The target is a DUF5666 domain-containing protein from Inquilinus, and the stretch used here may be only one domain of it. The binder is an antibody Fv, with its heavy variable domain called HC and its light variable domain LC. Each chain is numbered sequentially from its first residue.

Target sequence: MAQAPVVVAQAPATTVYVPARPMLTEKSGLIDFVLTDGSGRPEGAILRDKTLIRFSPSLAAAMDPDRSRLAPGRPLVVRGTVTGGRKSPALEAVEMGTDIYSMVTLGY

Starting binder sequence: VH: QVQLVQSGAEVKKPGESLKISCKGSGYDFTRDIIGWVRQKPGKGLEWVGIIYTVDSDTRYSPSFQGLVTFSADKSSSTAYLQWSSLQASDTAIYYCARTMAFDGFLVMYVWGQGTTVTVSS VL: QSVLTQPPSASGTPGQRVTISCSGGSSNIGDNNVNWYQQLPATAPKLLIYNNDFRPSGVSDRFSGSKSGTSASLAISGLQSVDEADYFCAASGDNGEEVLFGGGTKLTVL

This is the structural model for those sequences.
């Protein structure tokens, strides 16, 4: 595709570029802090490397039903789609867990 | 639950072809990375390569490029490793493994039981 | 000879701490994460430590990993006879999406 010189034409927040490889990307790290919605439900996390992880409250509840795992200093492993721009990369989680073996998903 | 089950032991002669299988279960095989590892008798582990099951894209270790072929069948959740012409030096145990690629760094976290391949006259 | 160098053997007595080293270069261990695999006799390898120092569930907290410069280390505290196994380090190689294994270390519990 020819790259248009328009500032926002190629990278809206929901755009996923399409490599020859799967759309899902894996990331792990320690949680720096947890993001919550207006009712206090977890909806994201910032890892210590500044990666933003977004997830639905339903996925968070499935992964962390007793509210003990999504907390600063705890490990998070994620498989998801890349969102956001070049300066602020983010993942929208499809699967996540506290370690590589304990990943959950709500399906596709 | 999540497991990889590999096909049974093979005894072959030099020059013969072979295709061994690695069947995944308990997870979504269609969005996976399957790694292959060789272990010759009494030796360490050697990385053979990976296949991305979503599009069958492959990466081979330079030592195996042109010597083996990977494939995957999403409908049967099965990955394959094959040789067109076996040599005695291919005698080894071959493992498949589920792999994650953390920023391109490969981690083989679920291993099959291995397939023993013996190539002798 | 492996690009990643491990001692071929290591030993310790029950209850002691043993370390297994893994030496490489800037383009593998230096720039990349290190994983550790345990292979018990006549079994498939098992992931023990990933991304330098993360321990998956089901692996005893007696195992820990670390990386400094171009070297990595696996530590086993409270050594037990069930720890007798081959231990392999692994890292990405010069070509990226490639795995380099160390030659392995046979651990004996005396």
């Amino acid at each position: 595709m020819a790259q248009a010189p328009v500032v926002v034409a190629q990278a809206p927040a929901t755009t996923v570029y399409v490599p020859a490889r799967p759309m899902l990307t894996e990331k792990s790290g320690l949680i720096d802090f947890v993001l919550t919605d207006g009712s206090g439900r977890p909806e994201g996390a910032i890892l210590r490397d500044k990666t933003l992880i977004r997830f639905s409250p339903s996925l968070a509840a499935a992964m962390d039903p007793d509210r003990s795992r999504l907390a600063p200093g705890r490990p998070l492993v994620v498989r998801g789609t890349v969102t956001g721009g070049r300066k602020s990369p983010a993942l929208e989680a499809v699967e996540m867990g506290t370690d590589i073996y304990s990943m959950v998903t709500l399906g596709y | 639950q999540v497991q990889l089950v590999q096909s049974g032991a093979e005894v072959k002669k030099p020059g013969e072809s072979l295709k061994i299988s690695c069947k995944g279960s308990g997870y979504d095989f269609t969005r996976d990375i399957i790694g292959w590892v060789r272990q010759k008798p009494g030796k360490g582990l050697e990385w053979v390569g990976i296949i991305y099951t979503v599009d069958s894209d492959t990466r081979y270790s330079p030592s195996f490029q042109g010597l083996v072929t990977f494939s995957a069948d999403k409908s049967s959740s099965t990955a394959y490793l094959q040789w067109s012409s076996l040599q005695a030096s291919d005698t080894a145990i071959y493992y498949c493994a589920r792999t994650m690629a953390f920023d391109g760094f490969l981690v083989m976290y679920v291993w099959g039981q291995g397939t023993t391949v013996t190539v002798s006259s | 000879q492996s690009v990643l160098t491990q001692p071929p053997s290591a030993s310790g007595t029950p209850g002691q701490r043993v370390t297994i080293s893994c030496s490489g270069g800037s383009s593998n261990i230096g720039d990349n994460n290190v994983n550790w695999y345990q292979q018990l006799p006549a079994t498939a390898p098992k992931l023990l430590i990933y991304n330098n120092d993360f321990r998956p569930s089901g692996v005893s907290d007696r195992f820990s990993g670390s990386k400094s410069g171009t070297s990595a280390s696996l530590a086993i505290s409270g050594l037990q006879s069930v720890d007798e196994a081959d231990y392999f380090c692994a890292a990405s190689g010069d070509n990226g999406e490639e795995v380099l294994f160390g030659g392995g270390t046979k651990l004996t519990v005396l």

The site on the target combined strand residues (Glu26, Lys27, Ser28, Gly29, Leu30, Pro75, Val77, Arg79, Glu95) with loop residues (Arg21, Leu24, Asp49, Asp99, Ile100, Tyr101, Met103). It therefore offered greasy and aromatic surface around Ile100 and Tyr101, with charges of both signs close by. In the starting design, HC Phe102 and HC Tyr109 covered much of the greasy part, HC Asp103 paired with the target's Lys27, and LC Ser57 hydrogen-bonded to the target's Asp99.

Every structure here is modelled, and every effect on binding is a computed judgment drawn from how a structure prediction model rated the interface; nothing was measured.

Each variant below was built on the running best, meaning the most favorably predicted design up to that point.

## Variant 1: HC M100K and HC F102I

Both mutations fell in CDR-H3. HC Met100 had packed against the target's Glu26, Ile100 and Met103, while HC Phe102 had lain across Glu26, Lys27, Ser28, Val77 and Ile100.

The short version for M100K with F102I: likely better binding. The pair was carried forward.

HC Lys100 kept the packing of the old methionine and added a salt bridge to the target's Glu26, although it also sat near the like-charged Arg79. HC Ile102 touched less, only Ser28 and Ile100. HC Arg31 gained a salt bridge to the target's Glu95. The new opposite-charge pairs probably helped, but the two mutations were not separated.

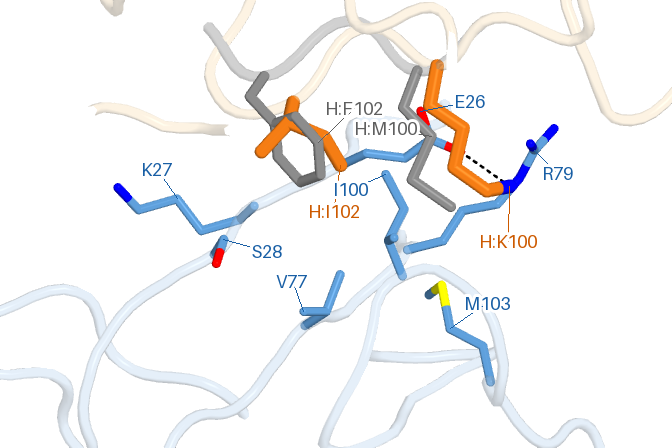
HC M100K and F102I, with the old side chains in gray, the new ones in orange and the target's Glu26, Lys27, Ser28, Val77, Arg79, Ile100 and Met103 in blue. Dashes in these pictures mark polar contacts in a single prediction; some don't hold up in repeat predictions, and the text doesn't count them.

## Variant 2: LC N51K and LC F54M

These mutations sat in CDR-L2. In the running best, LC Asn51 only grazed the target's Ser28, and LC Phe54 packed on Gly29, Leu30 and Pro75.

With N51K and F54M in place, the target was predicted to be engaged better than by the running best, and both were kept.

The side chain of LC Lys51 now hydrogen-bonded to the backbone of the target's Ser28, while LC Met54 packed on Gly29 alone. HC Ile102 moved off Ser28 and Ile100, leaving it against Glu26 and Lys27. The lysine's firmer hold on Ser28 may have outweighed the lost packing, though the pair was tested only together.

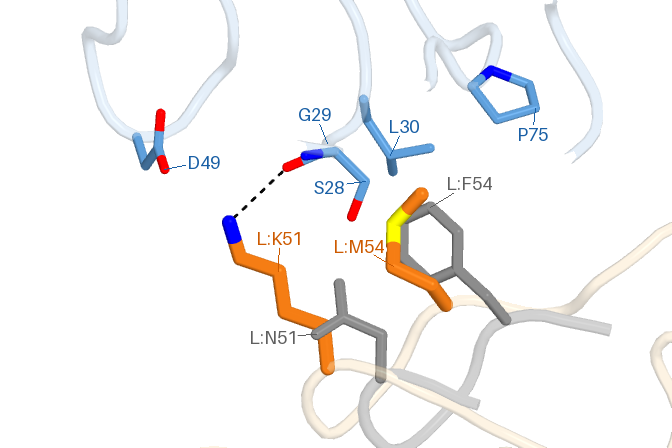
LC N51K and F54M beside the target's Ser28, Gly29, Leu30, Asp49 and Pro75.

## Variant 3: HC V107F and HC Y109D

HC Val107 had made only slight contact with the target's Ile100. Its CDR-H3 neighbor HC Tyr109 packed on both Ile100 and Tyr101.

Once V107F and Y109D were introduced, the interaction between this binder and the target was predicted to weaken greatly. The running best stayed as it was.

The model could not settle on a reliable placement, so no new contacts can be read. A likely contributor was HC Asp109: a small, charged side chain is a poor substitute for an aromatic ring against Ile100 and Tyr101.

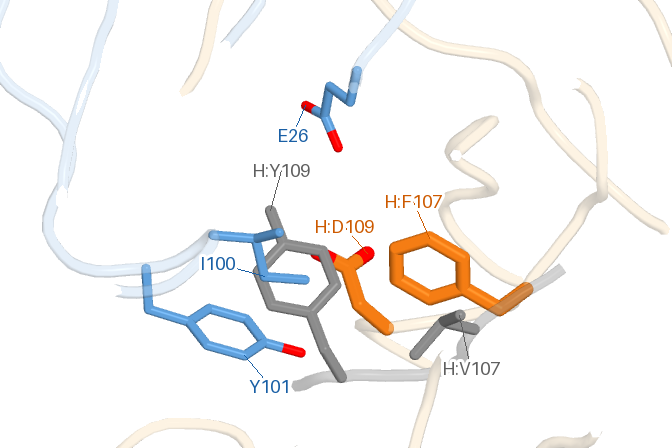
HC V107F and Y109D near the target's Glu26, Ile100 and Tyr101.

## Variant 4: HC I102F and LC E98F

HC I102F restored the starting residue at a position where isoleucine now packed on the target's Glu26 and Lys27. LC Glu98, in CDR-L3, had no lasting contact with the target.

Predicted binding to the target under I102F and E98F was impaired, and neither mutation was kept.

HC Phe102 regained its broad packing on Glu26, Lys27, Ser28, Val77 and Ile100, and LC Phe98 still reached nothing on the target. Backbone hydrogen bonds also appeared from HC Ala101 and HC Tyr109. The contacts therefore do not explain the decline.

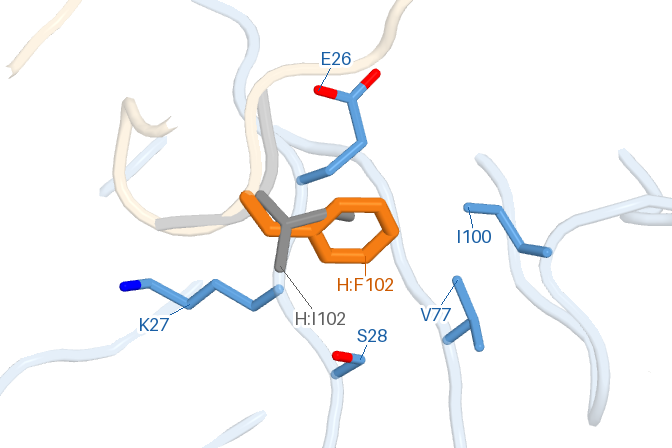
HC I102F, with the old binder laid onto the new pose, and the target's Glu26, Lys27, Ser28, Val77 and Ile100.

## Variant 5: HC R31K and HC D103Y

HC Arg31, in CDR-H1, made a salt bridge to the target's Glu95 and a backbone hydrogen bond to Arg79. HC Asp103 paired with Lys27 and shared a backbone-to-backbone hydrogen bond with Glu26.

Provided R31K and D103Y were present, the binder's hold on the target was expected to loosen severely. The running best was unchanged.

The whole pose shifted. HC Lys31 packed on the target's Tyr108, HC Tyr103 moved to Met23 and Leu24, and HC Lys100 exchanged its salt bridge with Glu26 for one with Glu95. Tyrosine carries no charge to pair with Lys27, which may be part of the reason.

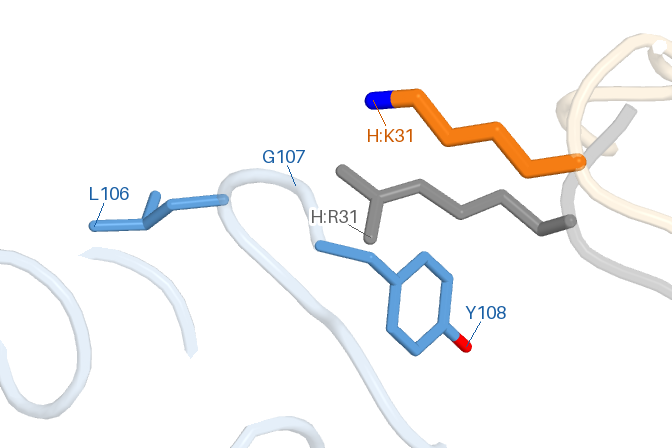
HC R31K, with the old binder laid onto the new pose, and the target's Leu106, Gly107 and Tyr108.

## Variant 6: HC I102W and LC K51D

HC Ile102 still packed on the target's Glu26 and Lys27, and the side chain of LC Lys51 held the backbone of Ser28.

The short version for I102W with K51D: likely much worse binding. Both were dropped.

HC Trp102 spread over Glu26, Lys27, Ser28 and Val77, and LC Asp51 still hydrogen-bonded to Ser28. On contacts alone this looked no poorer. Reversing the charge at LC position 51 may have hurt, but the contacts do not settle it.

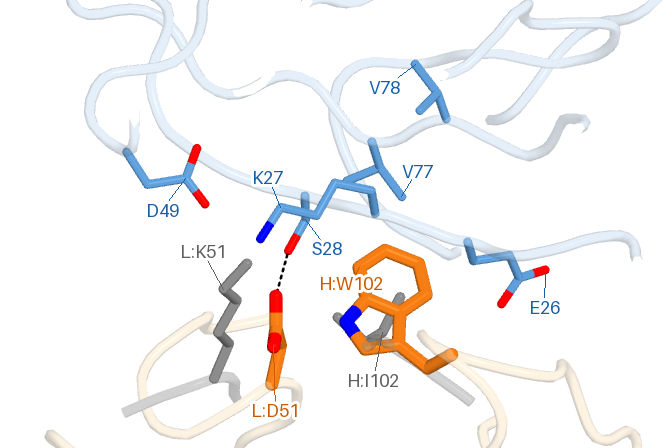
HC I102W and LC K51D, with the target's Glu26, Lys27, Ser28, Asp49, Val77 and Val78.

## Variant 7: HC I102L and HC D103E

Both were close chemical relatives of what they replaced. HC Ile102 packed on the target's Glu26 and Lys27; HC Asp103 made the Lys27 salt bridge and the backbone pairing with Glu26.

With I102L and D103E in place, the target was predicted to be engaged far worse than by the running best, which stayed in force.

No dependable pose emerged, so the new contacts are unknown. Glutamate keeps the negative charge of aspartate but is longer, so charge alone was apparently not enough if this position was responsible.

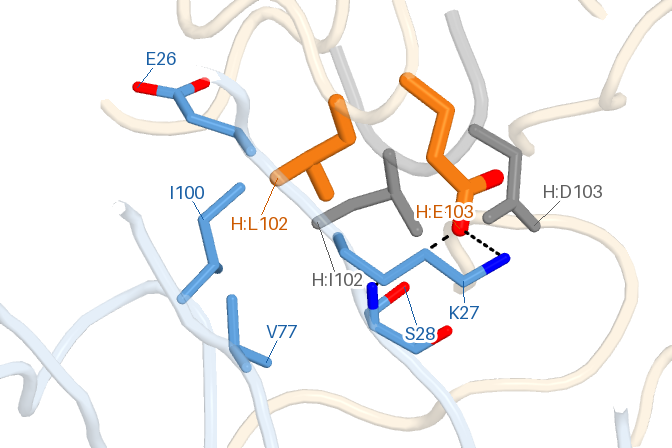
HC I102L and D103E near the target's Glu26, Lys27, Ser28, Val77 and Ile100.

## Variant 8: HC I102N and HC Y109F

HC Ile102 contributed greasy contact with the target's Glu26 and Lys27, and HC Tyr109 packed on Ile100 and Tyr101.

Once I102N and Y109F were introduced, the interaction between this binder and the target was predicted to weaken greatly. Neither was carried forward.

HC Asn102 hydrogen-bonded to Glu26 and Ser28, while HC Phe109 kept only Tyr101. HC Arg31 lost both its salt bridge to Glu95 and its hydrogen bond to Arg79. The loss of that charge pair may have contributed, but blame cannot be divided between the two mutations.

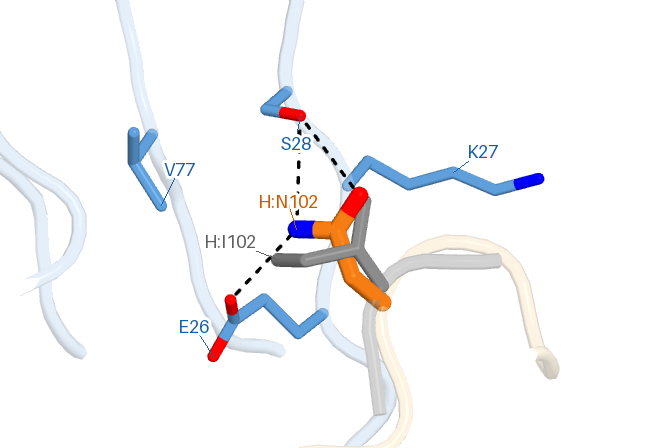
HC I102N and the target's Glu26, Lys27, Ser28 and Val77.

## Variant 9: HC K100M and HC I102F

This pair returned both CDR-H3 positions to their starting residues while leaving the LC changes in place. HC Lys100 had packed on the target's Glu26 and Ile100 and made a salt bridge with Glu26; HC Ile102 had packed on Glu26 and Lys27.

Predicted binding to the target under K100M and I102F was badly impaired, so the running best held its place.

HC Met100 packed on Glu26, Ile100 and Met103, and HC Phe102 on Glu26, Lys27, Val77 and Ile100. Yet the pose shifted, and HC Arg31 lost its salt bridge to Glu95. Uncharged methionine could not replace the Glu26 salt bridge, a plausible part of the cost.

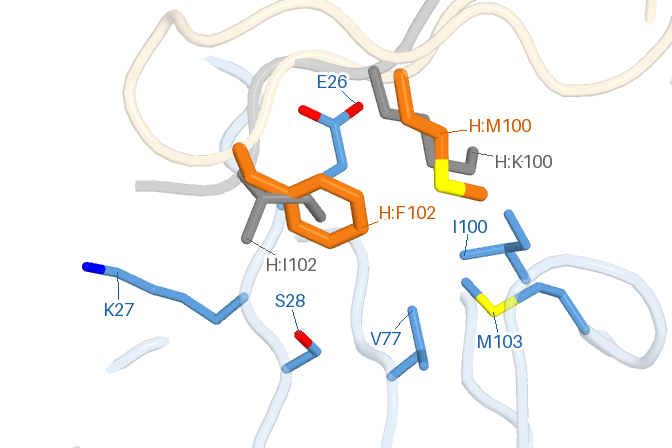
HC K100M and I102F, with the target's Glu26, Lys27, Ser28, Val77, Ile100 and Met103.

## Variant 10: HC R31E and HC Y52W

HC Arg31 bridged to the target's Glu95 and hydrogen-bonded through its backbone to Arg79. HC Tyr52, in CDR-H2, packed on Arg21.

Provided R31E and Y52W were present, the binder's hold on the target was expected to loosen. The running best was retained.

HC Glu31 merely brushed Arg79, whereas HC Trp52 still packed on Arg21. The likely reason is charge: glutamate cannot form a salt bridge with the target's Glu95.

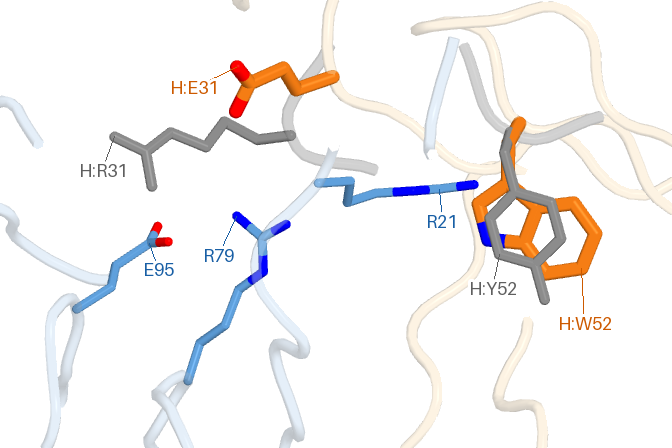
HC R31E and Y52W near the target's Arg21, Arg79 and Glu95.

## Variant 11: HC Y52W and LC P56I

HC Y52W appeared again, now with a different partner. HC Tyr52 packed on the target's Arg21, and LC Pro56, in CDR-L2, packed on Tyr101.

The short version for Y52W with P56I: likely worse binding. Both were set aside.

HC Trp52 again covered Arg21, and LC Ile56 reached Ile100 as well as Tyr101. LC Ser57 lost its backbone hydrogen bond to Asp99, but other contacts were gained, and the contacts as a whole give no clear explanation.

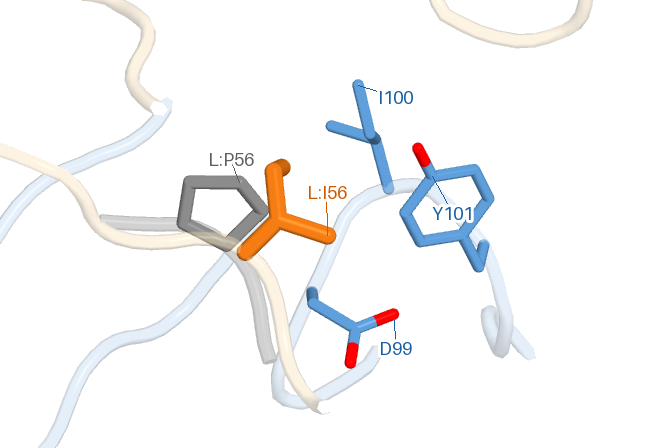
LC P56I and the target's Asp99, Ile100 and Tyr101.

## Variant 12: HC D55I and LC K51F

HC Asp55, in CDR-H2, lay at the edge of the target's Ala20 and Arg21. LC Lys51 used its side chain to hydrogen-bond to the backbone of Ser28.

With D55I and K51F in place, the target was predicted to be engaged far worse than by the running best, which carried on unchanged.

HC Ile55 skimmed Pro19, LC Phe51 made only light contact with Ser28, and LC Met54 came away from Gly29. Phenylalanine's side chain cannot make the lysine's hydrogen bond, which probably accounts for some of the loss.

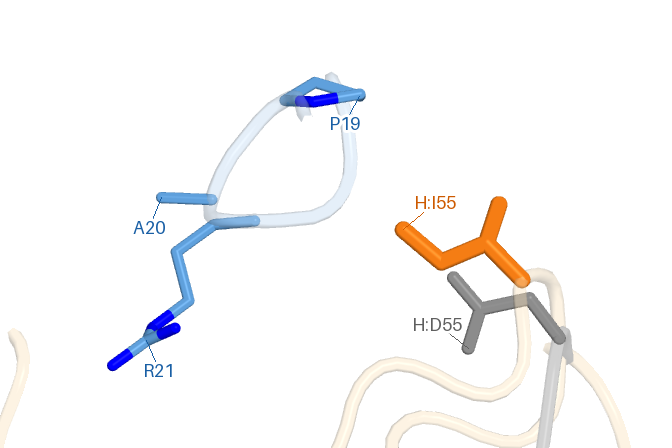
HC D55I beside the target's Pro19, Ala20 and Arg21.

## Variant 13: HC D103F and LC S57R

HC Asp103 held the target's Lys27 by a salt bridge and Glu26 through the backbone. LC Ser57 hydrogen-bonded to Asp99 with both its backbone and its side chain.

Once D103F and S57R were introduced, the interaction between this binder and the target was predicted to weaken greatly. The running best remained.

Again the modelled placement was too uncertain to yield contacts. Phenylalanine has no charge for Lys27, a reasonable partial explanation, though the effect of LC Arg57 cannot be separated from it.

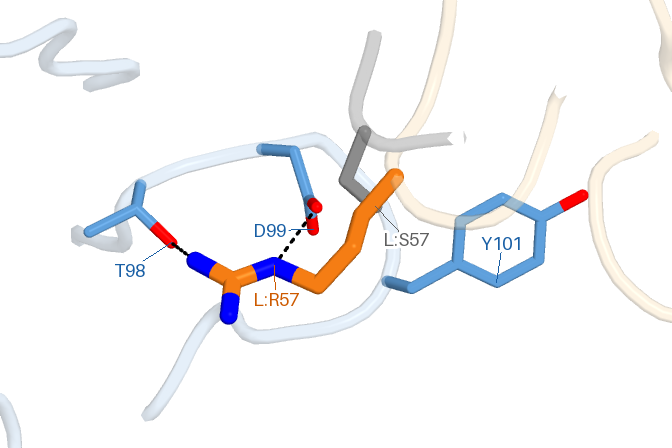
LC S57R and the target's Thr98, Asp99 and Tyr101.

## Variant 14: HC T53P and HC Y109F

HC Thr53, in CDR-H2, had no lasting contact with the target. HC Tyr109 packed on Ile100 and Tyr101.

Predicted binding to the target under T53P and Y109F was improved, and this pair became part of the running best.

HC Pro53 still touched nothing on the target, and HC Phe109 kept the packing on both Ile100 and Tyr101. HC Asp32 gained a salt bridge to Arg79, and HC Lys100 added packing on Met103. Phenylalanine preserves the aromatic ring that suits this greasy patch, but the share owed to each mutation is unknown.

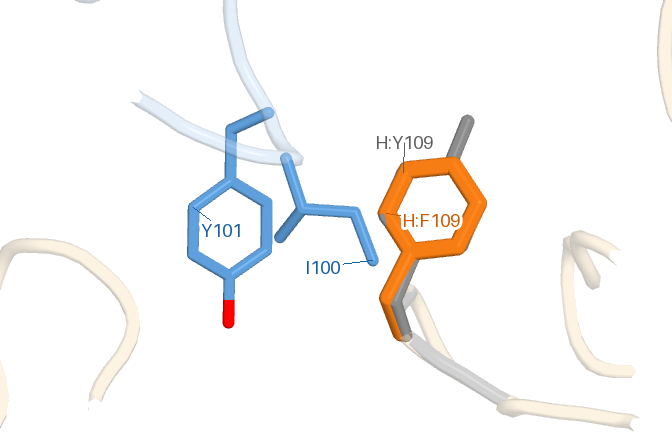
HC Y109F, with the old binder laid onto the new pose, and the target's Ile100 and Tyr101.

## Variant 15: HC D28L and LC P56Y

HC Asp28, in CDR-H1, had no steady partner on the target in the running best. LC Pro56 packed on Tyr101.

Provided D28L and P56Y were present, the binder's hold on the target was expected to loosen severely, and both were discarded.

HC Leu28 just met Tyr108, and LC Tyr56 stayed on Tyr101. The pose shifted, however, and HC Lys100 lost its packing on Ile100 and Met103. That loss may have mattered, but which mutation caused the shift is unclear.

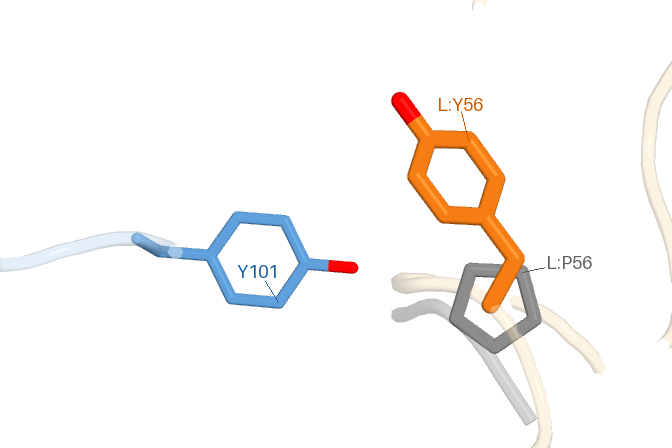
LC P56Y, with the old binder laid onto the new pose, and the target's Tyr101.

## Variant 16: HC K100F and LC S57D

HC Lys100 packed on the target's Glu26, Ile100 and Met103 and made a salt bridge with Glu26, despite lying near Arg79. LC Ser57 hydrogen-bonded to Asp99.

The short version for K100F with S57D: likely much worse binding. Neither was adopted.

HC Phe100 packed on Glu26, Arg79, Ile100 and Met103. LC Asp57 made a backbone hydrogen bond to Asp99 but set two negative charges side by side. That repulsion, together with the lost Glu26 salt bridge, fits the prediction.

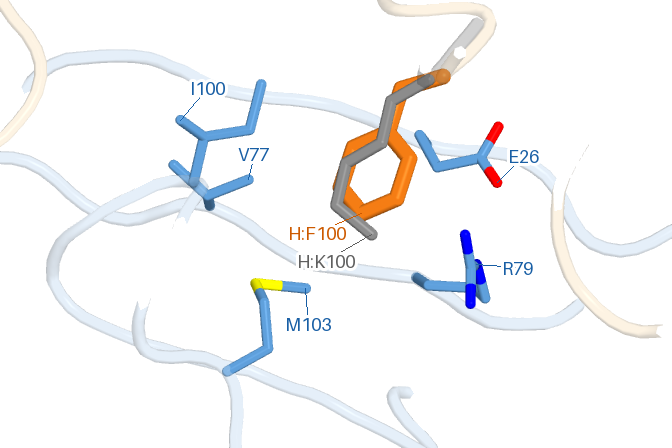
HC K100F and the target's Glu26, Val77, Arg79, Ile100 and Met103.

## The overall best and what the target wants

The best design overall was variant 14, predicted to bind far better than the start. It carried HC T53P, M100K, F102I and Y109F with LC N51K and F54M.

Final binder sequence: VH: QVQLVQSGAEVKKPGESLKISCKGSGYDFTRDIIGWVRQKPGKGLEWVGIIYPVDSDTRYSPSFQGLVTFSADKSSSTAYLQWSSLQASDTAIYYCARTKAIDGFLVMFVWGQGTTVTVSS VL: QSVLTQPPSASGTPGQRVTISCSGGSSNIGDNNVNWYQQLPATAPKLLIYKNDMRPSGVSDRFSGSKSGTSASLAISGLQSVDEADYFCAASGDNGEEVLFGGGTKLTVL

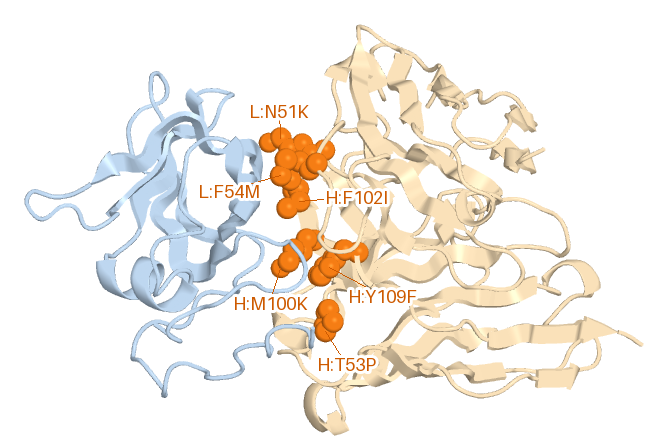
The whole final complex, with the target in pale blue, the binder in pale orange and the side chains that differ from the start as orange spheres.

The predictions favored a binder that matched the target's charges while keeping an aromatic ring on its greasy patch. At HC position 100, lysine suited Glu26 and still packed on Ile100 and Met103; methionine and phenylalanine fared worse. At HC 103, aspartate faced Lys27, and tyrosine, phenylalanine and even glutamate all accompanied large losses. At HC 31, arginine reached Glu95, and neither lysine nor glutamate served as well.

HC 109 called for an aromatic side chain against Ile100 and Tyr101. Phenylalanine did well beside T53P but not beside I102N, so its surroundings mattered. HC 102 favored isoleucine over phenylalanine, tryptophan, leucine and asparagine, a reminder that wider contact did not guarantee a better prediction.

On the light chain, lysine at position 51 suited Ser28, and in the final model it also paired with Asp49; aspartate and phenylalanine there went with large losses. Methionine at 54 was acceptable alongside that lysine. The predictions also favored keeping LC Pro56 on Tyr101 and the small, polar LC Ser57 by Asp99, as well as HC Tyr52 and HC Asp55 near Arg21.

The main things to avoid were losing the charges that face Glu26, Lys27 and Glu95, placing a negative charge beside Asp99, and trading fit for bulk. Since the mutations were always tested in pairs, each of these single-position lessons remains provisional.